# Reshaping a nanobody against a J domain-containing protein

We start with a nanobody that sits across a J domain-containing protein. Its CDR2 pairs with the target's N-terminal strand, while CDR1 and CDR3 rest against helices.

Target: MIQGLEYSDFEKALTTLGVVAKTDKKTLHKLYLALSKEFHPDAPNGDTAKFQEINDAYQLVKVYMENYRFDFDEAEFKKQYPFSKSDWLCGR

Starting nanobody: QLQLVESGGGLVQAGGSMRLSCAASGTIISNQMGWHRQAPGKQRELVAKIIIKIKIFDDSVKGRFTISRDNTKNTVYLQMNSLKVEDTAVYYCAAWPFDGDEPSYWGQGTQVTVSS

Predicted starting complex, target first:
């Protein structure tokens, strides 16, 4: 059971991480690592408050991803793989 | 490093209430903290955790336990209501690293015993 996950907080987290388009888990982690390195307290541009904000944002988005409820129907599948037979087969 | 100090355990009758506290100290304080419990002969299991203001509970304690955080004291509380004999366990405070799926920091544990 999850309590307290609000869209306004989720939207702020996405903005903090620089998520601007559809992405995958690996790309999201790379965005997080880049920001974390930049603002780490020991870095030239270090900022403890910003570093914590970045970590909080990433953890919030992880909660969303880890508790996502998938639909396993054809329509949902095609959102990821929306190709026709001609798109998949060479030499149409 | 992060250090965790638990308090508040003891003996309570079934149907009763108890509040556990976990004070955190260190150079970087994790925003993901929670409670696990281990009953005799069983594996340690997550009871509840708090991530900023997001609260996650095991289904076995849903509606009976609440979790809260006082950021001014860096302390996490587990309020346990309507206690059952099945809640008898050693309760451990835990904290997660910022980029990790498993807790890296543990308290020493506090015994909670619920008598019928």
């Amino acid at each position: 059971m999850i309590q307290g996950l609000e869209y306004s907080d989720f939207e702020k987290a996405l903005t903090t991480l620089g998520v601007v388009a559809k992405t995958d888990k690996k790309t999201l982690h790379k965005l997080y690592l880049a920001l974390s390195k930049e603002f780490h307290p020991d870095a030239p541009n270090g900022d403890t408050a910003k570093f914590q904000e970045i970590n909080d944002a990433y953890q919030l988005v992880k909660v969303y991803m880890e508790n996502y409820r998938f639909d396993f129907d054809e329509a949902e599948f095609k959102k990821q793989y929306p190709f026709s037979k001609s798109d998949w087969l060479c030499g149409r | 490093q992060l250090q965790l100090v638990e308090s508040g355990g003891g003996l309570v009758q079934a149907g009763g209430s108890m509040r556990l506290s976990c004070a955190a100290s260190g150079t970087i304080i994790s925003n993901q903290m929670g409670w696990h419990r281990q009953a005799p002969g069983k594996q340690r299991e997550l009871v509840a955790k708090i991530i900023i203001k997001i609260k996650i509970f095991d289904d076995s304690v849903k509606g009976r336990f609440t979790i809260s955080r006082d950021n001014t004291k860096n302390t996490v509380y587990l309020q346990m209501n309507s206690l059952k004999v099945e809640d008898t366990a050693v309760y451990y405070c835990a904290a997660w690293p910022f980029d990790g799926d498993e807790p890296s920091y543990w308290g020493q544990g506090t015994q909670v015993t619920v008598s019928s």

Numbering is sequential along each chain, with no antibody scheme. Binder K55 and F57 make backbone hydrogen bonds with target Q3 and M1, and binder I54 and I56 cover a hydrophobic patch formed by target I2, L5, L60 and V63. Salt bridges join binder K53 to target D9 and binder D101 to target K62.

Every structure and effect on binding here comes from computation, not experiment. We compare each variant with the baseline, the best design so far, and carry its replacements forward only if it ranks higher.

## K53->L, I54->Q, G100->Y

This variant ranks far lower, and no reliable pose emerges. In CDR2, leucine cannot keep the salt bridge to target D9, and glutamine brings a polar group where isoleucine covered target L5 and L60. Either could hurt, as could the added bulk in CDR3.

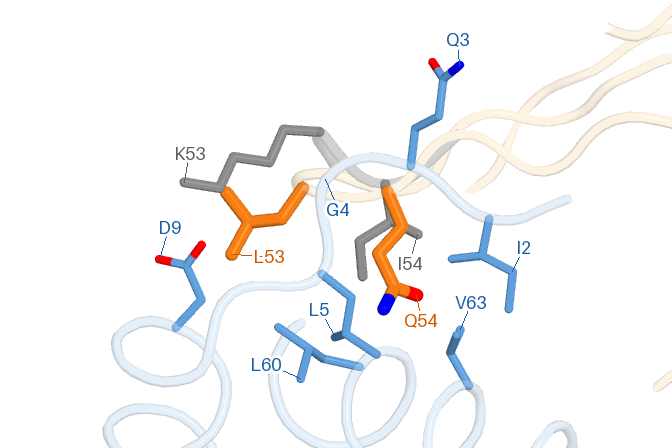
K53->L and I54->Q are laid onto the baseline pose, old side chains gray and new orange, with target residues including L5, D9 and L60 in blue. Each close-up shows one of several predicted models, with close polar atoms joined by dashes; a bond that most other predictions lack is treated as absent in the text.

## I29->S, N31->R, I51->V

These replacements bring a predicted gain and become the baseline. In CDR2, valine settles against target Q59 and V63, which isoleucine only grazed, suggesting a better fit. In CDR1, the hydrogen bond to target D56 passes from position 31 to S30. Binder K49 gains a salt bridge to target E66, and binder D101 switches from target K62 to K25.

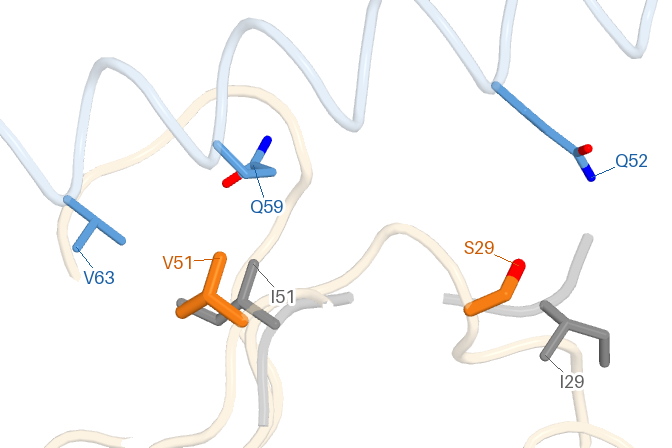
I51->V and I29->S appear beside target Q52, Q59 and V63.

## S30->K, F98->K, D99->F

Here the predicted loss is large, and the binder cannot be placed confidently. The variant removes side chains that hydrogen-bond to target D56 and H29, along with the ring against target N55. Losing these CDR1 and CDR3 contacts together may be too much.

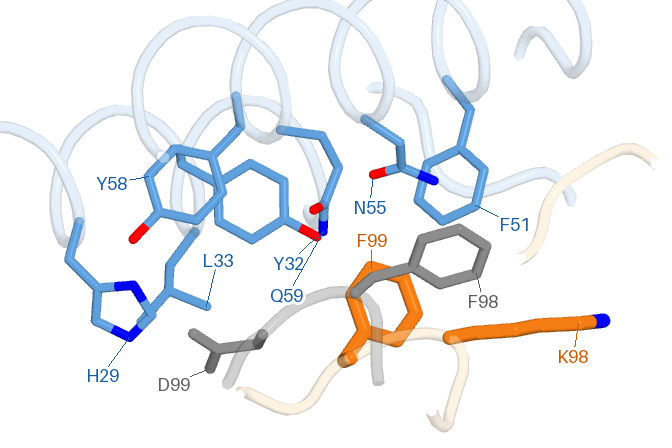
D99->F and F98->K are shown with target H29, Y32 and N55.

## I52->R, F57->S, D99->N

This combination also ranks far lower, without a dependable pose. CDR2 gives up the side chains lying against target D56, M1 and Q3. In CDR3, asparagine keeps aspartate's shape but drops its charge near target H29. We cannot separate these effects.

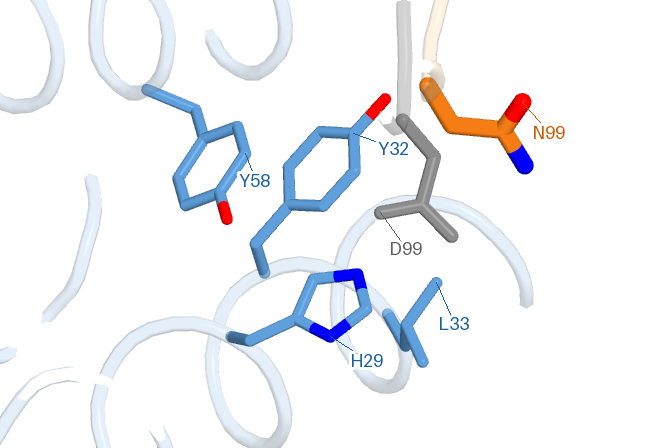
D99->N is drawn with target H29, Y32, L33 and Y58.

## S30->I, K55->L, F98->P

The variant ranks higher, so we keep all three. Leucine preserves the backbone bond to target Q3, and proline still rests on target N55. Hydrogen bonds to target D56 and Q59 disappear, but salt bridges form from binder R31 to target D56 and from binder D101 to target K62, perhaps compensating.

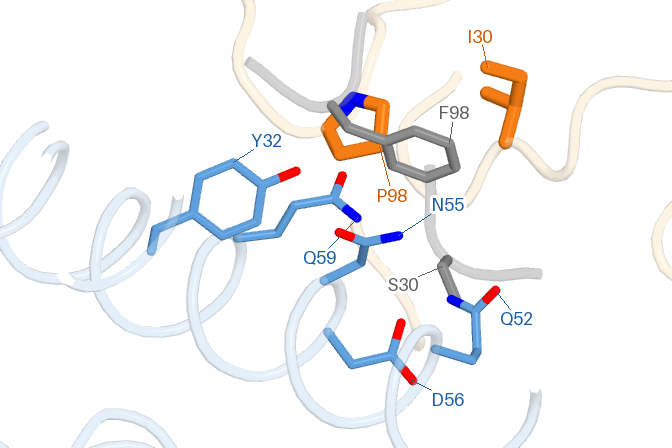
F98->P and S30->I appear near target N55, D56 and Q59.

## L55->A, I56->A, D101->G

Trimming these side chains gives a large predicted loss and no trustworthy pose. Alanine offers little to cover target I2 and V63 in place of binder I56, and glycine cannot form the salt bridge to target K62. Both CDR2 and CDR3 probably lose support.

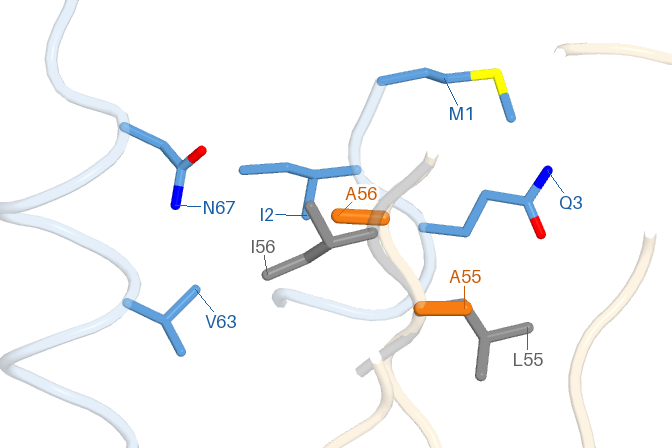
I56->A and L55->A are overlaid on the baseline pose beside target I2, Q3 and V63.

## V51->I, I52->V

This CDR2 pair ranks lower. Valine still contacts target D56, and isoleucine reaches target Q59 as well as V63. However, binder I56 loses its contact with target V63, so the larger residue at 51 may crowd its neighbor.

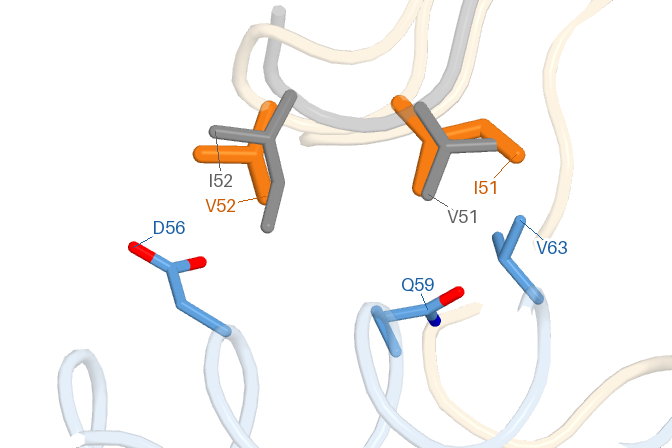
V51->I and I52->V are shown against target D56, Q59 and V63.

## S29->Y, D99->M

A large predicted loss follows, with the pose uncertain. Tyrosine adds bulk where CDR1 only brushed target Q52, and methionine removes the CDR3 acid beside target Y32. Earlier replacements of that acid also accompanied losses, which makes it a suspect.

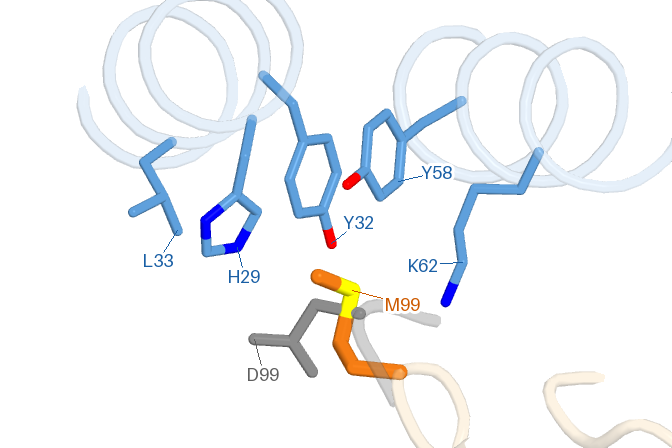
D99->M appears with target H29, Y32 and Y58.

## I54->Y, P98->L, D101->Q

Together these rank lower. Tyrosine spreads over the target's N-terminal segment and hydrogen-bonds to target D9, while leucine extends CDR3's contacts. Yet binder F57 loses its backbone bond to target M1, binder I56 leaves target V63, and the salt bridge to target K62 goes. The new contacts apparently do not repay those lost.

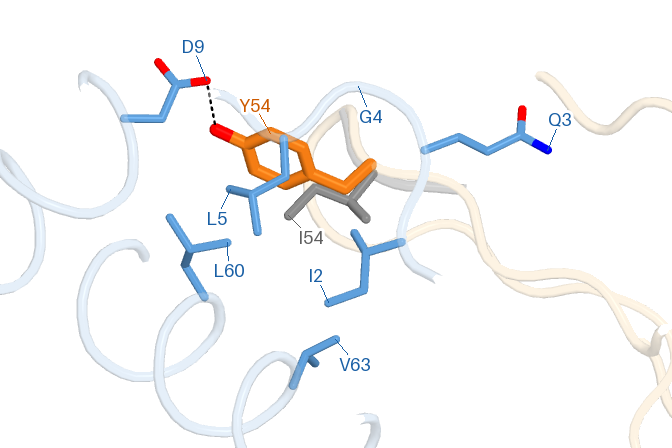
I54->Y is drawn among target I2, G4, L5, D9 and L60.

## Q32->P, D99->S

This variant falls far lower in the ranking. Proline meets target Q59 and serine stays against target Y32, but binder R31 loses its salt bridge to target D56, and binder P98 leaves target N55. Proline may distort CDR1, and the missing CDR3 charge may contribute.

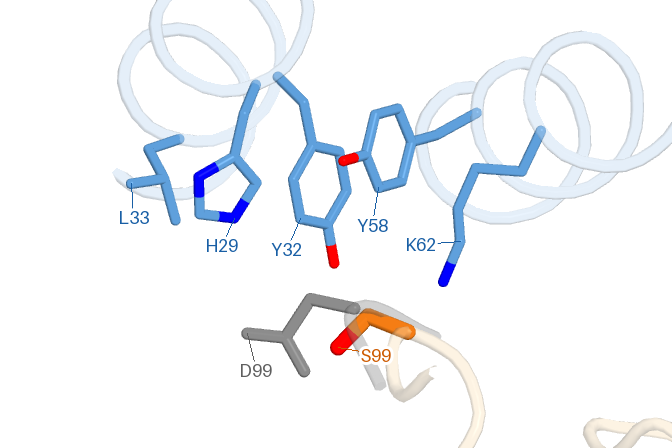
D99->S is shown beside target H29, Y32 and K62.

## R31->N, I54->V, F57->Y

The result is a predicted loss. Valine retains target L5 but no longer reaches L60 or V63, probably leaving the hydrophobic patch underfilled. Asparagine trades the salt bridge with target D56 for a hydrogen bond, while tyrosine preserves the contacts with target M1.

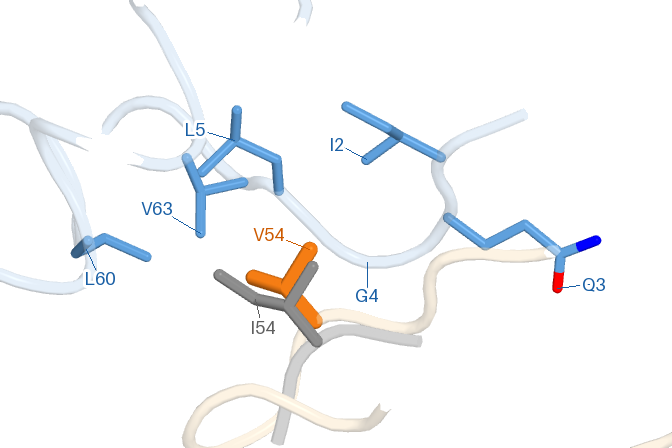
I54->V appears with target L5, L60 and V63.

## D99->E, G100->D

The ranking is essentially unchanged, and the baseline stays. Glutamate only skims target Y32, while position 100 keeps its backbone bond to target K62. This replacement at 99 retains the negative charge, hinting that charge matters more there than exact packing.

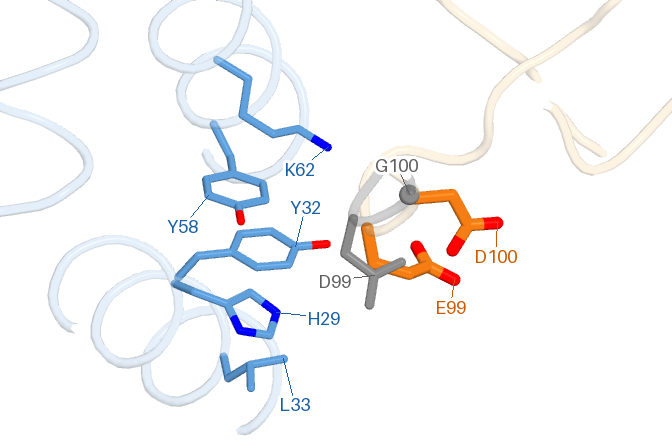
D99->E and G100->D are drawn near target Y32, Y58 and K62.

## I52->V, P97->E

We get a predicted gain, and both replacements enter the baseline. Their own contacts do not explain it: valine still lies against target D56, and position 97 makes no lasting contact. Elsewhere, binder S29 gains a backbone bond to target Q52, and binder I30 meets target Q52 and N55, while binder R31 releases target D56. The benefit may come indirectly, through CDR1.

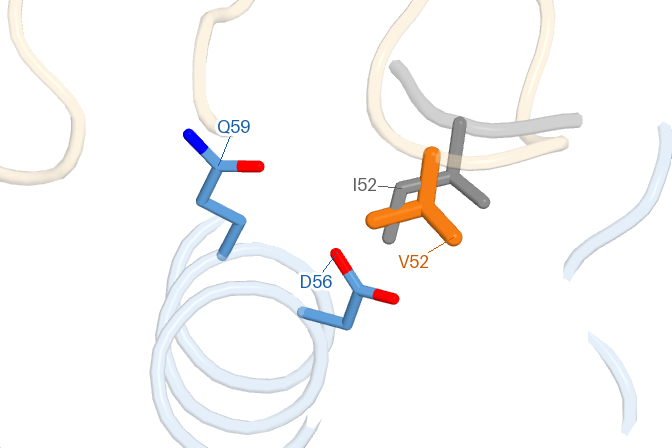
I52->V is shown with target D56 and Q59.

## I30->S, R31->Y, Q32->P

This CDR1 variant ranks lower. Serine hydrogen-bonds to target Q52 but gives up isoleucine's packing against target F51, Q52 and N55, a plausible cost. Tyrosine finds no stable partner, and although proline contacts target Q59, binder P98 loses its bond to that residue.

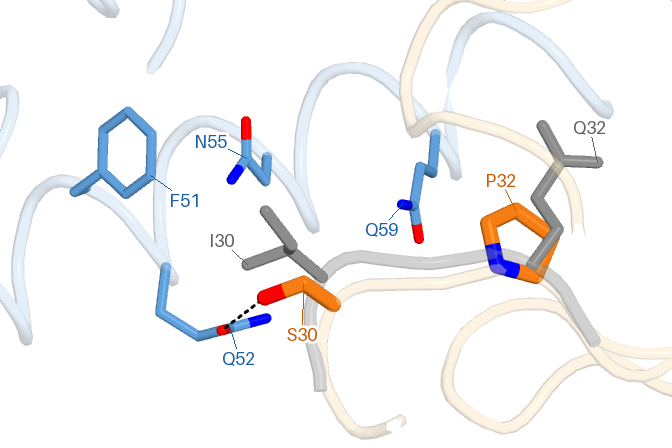
I30->S and Q32->P appear beside target F51, Q52, N55 and Q59.

## I56->F, P98->Y, D101->W

These aromatic replacements produce a large predicted loss. Phenylalanine keeps target I2 and V63, and both CDR3 rings find contacts. But the salt bridge to target K62 vanishes, and CDR1 loses its recent contacts with target Q52 and N55. Extra bulk may displace that loop.

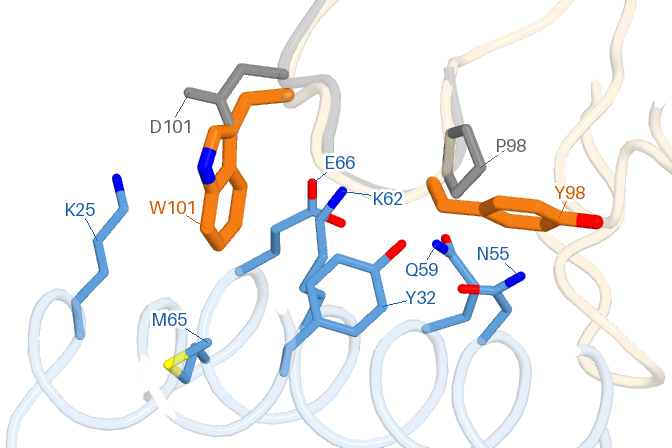
P98->Y and D101->W are drawn with target K25, N55, Q59, K62 and E66.

## L55->I, F57->Q, G100->D

Here we see a predicted loss. The backbone bonds to target Q3, M1 and K62 all survive, so the cause is unclear. Glutamine lacks the ring's contact with target Q3, and binder D99 leaves target Y58, either of which might contribute.

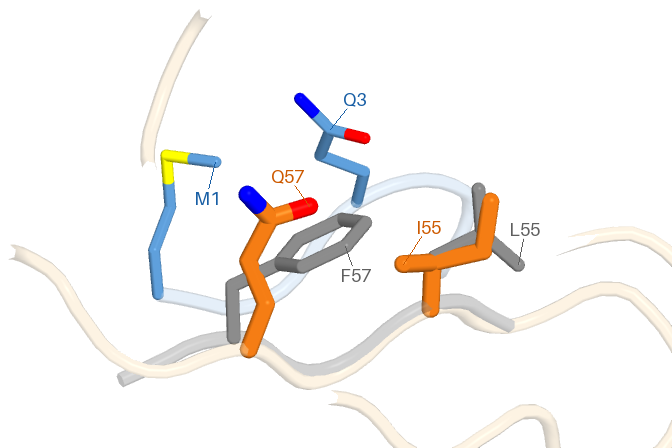
L55->I and F57->Q are shown alongside target M1 and Q3.

## S29->I, V51->I, L55->K

Restoring these starting residues ranks far lower and leaves no convincing pose. Isoleucine at 29 cannot make serine's side-chain hydrogen bond to target Q52, and isoleucine at 51 may again crowd the area around target V63. Residues tolerated at the start may no longer fit once their neighbors change.

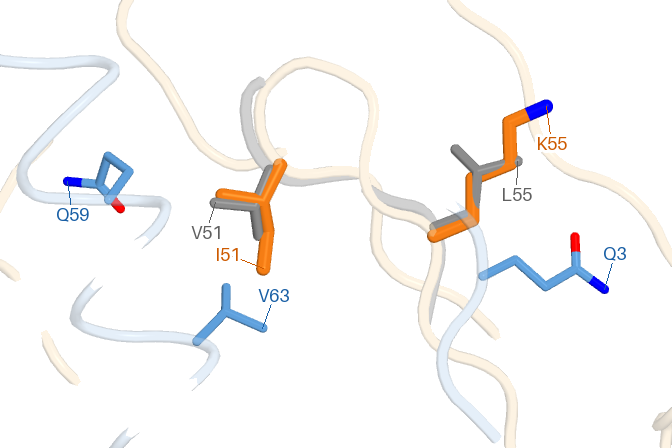
V51->I and L55->K appear with target Q3, Q59 and V63.

## The final design and what the target wants

The best design carries I29->S, S30->I, N31->R, I51->V, I52->V, K55->L, P97->E and F98->P. It ranks far higher than the start, and its predicted interface is moderately confident.

Final nanobody: QLQLVESGGGLVQAGGSMRLSCAASGTISIRQMGWHRQAPGKQRELVAKIVVKILIFDDSVKGRFTISRDNTKNTVYLQMNSLKVEDTAVYYCAAWEPDGDEPSYWGQGTQVTVSS

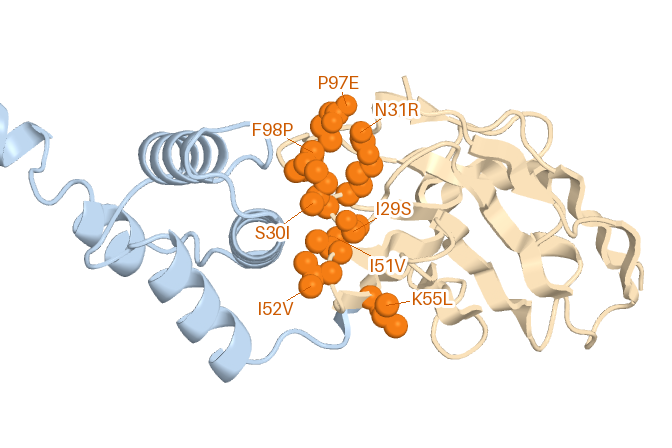
The final complex shows the target in pale blue and the binder in pale orange, with side chains that differ from the start as orange spheres.

Because replacements always come in groups, preferences at single positions remain inferences. The predictions favor a CDR2 whose backbone pairs with target Q3 and M1 through positions 55 and 57, with phenylalanine retained at 57. They favor isoleucines at 54 and 56 over the hydrophobic patch, compact valine at 51, and lysine at 53 facing target D9.

Along the helices, they favor small, polar serine at binder position 29 and hydrophobic isoleucine at 30, both beside target Q52. In CDR3, they favor proline at 98, an acid at 99 near target H29 and Y32, and aspartate at 101 facing target K62.

They argue against removing those acids, shrinking or enlarging the CDR2 isoleucines, and putting proline at binder position 32. Larger side chains add contacts here, but the variants that make room for them by giving up strand pairing or CDR1 packing rank lower.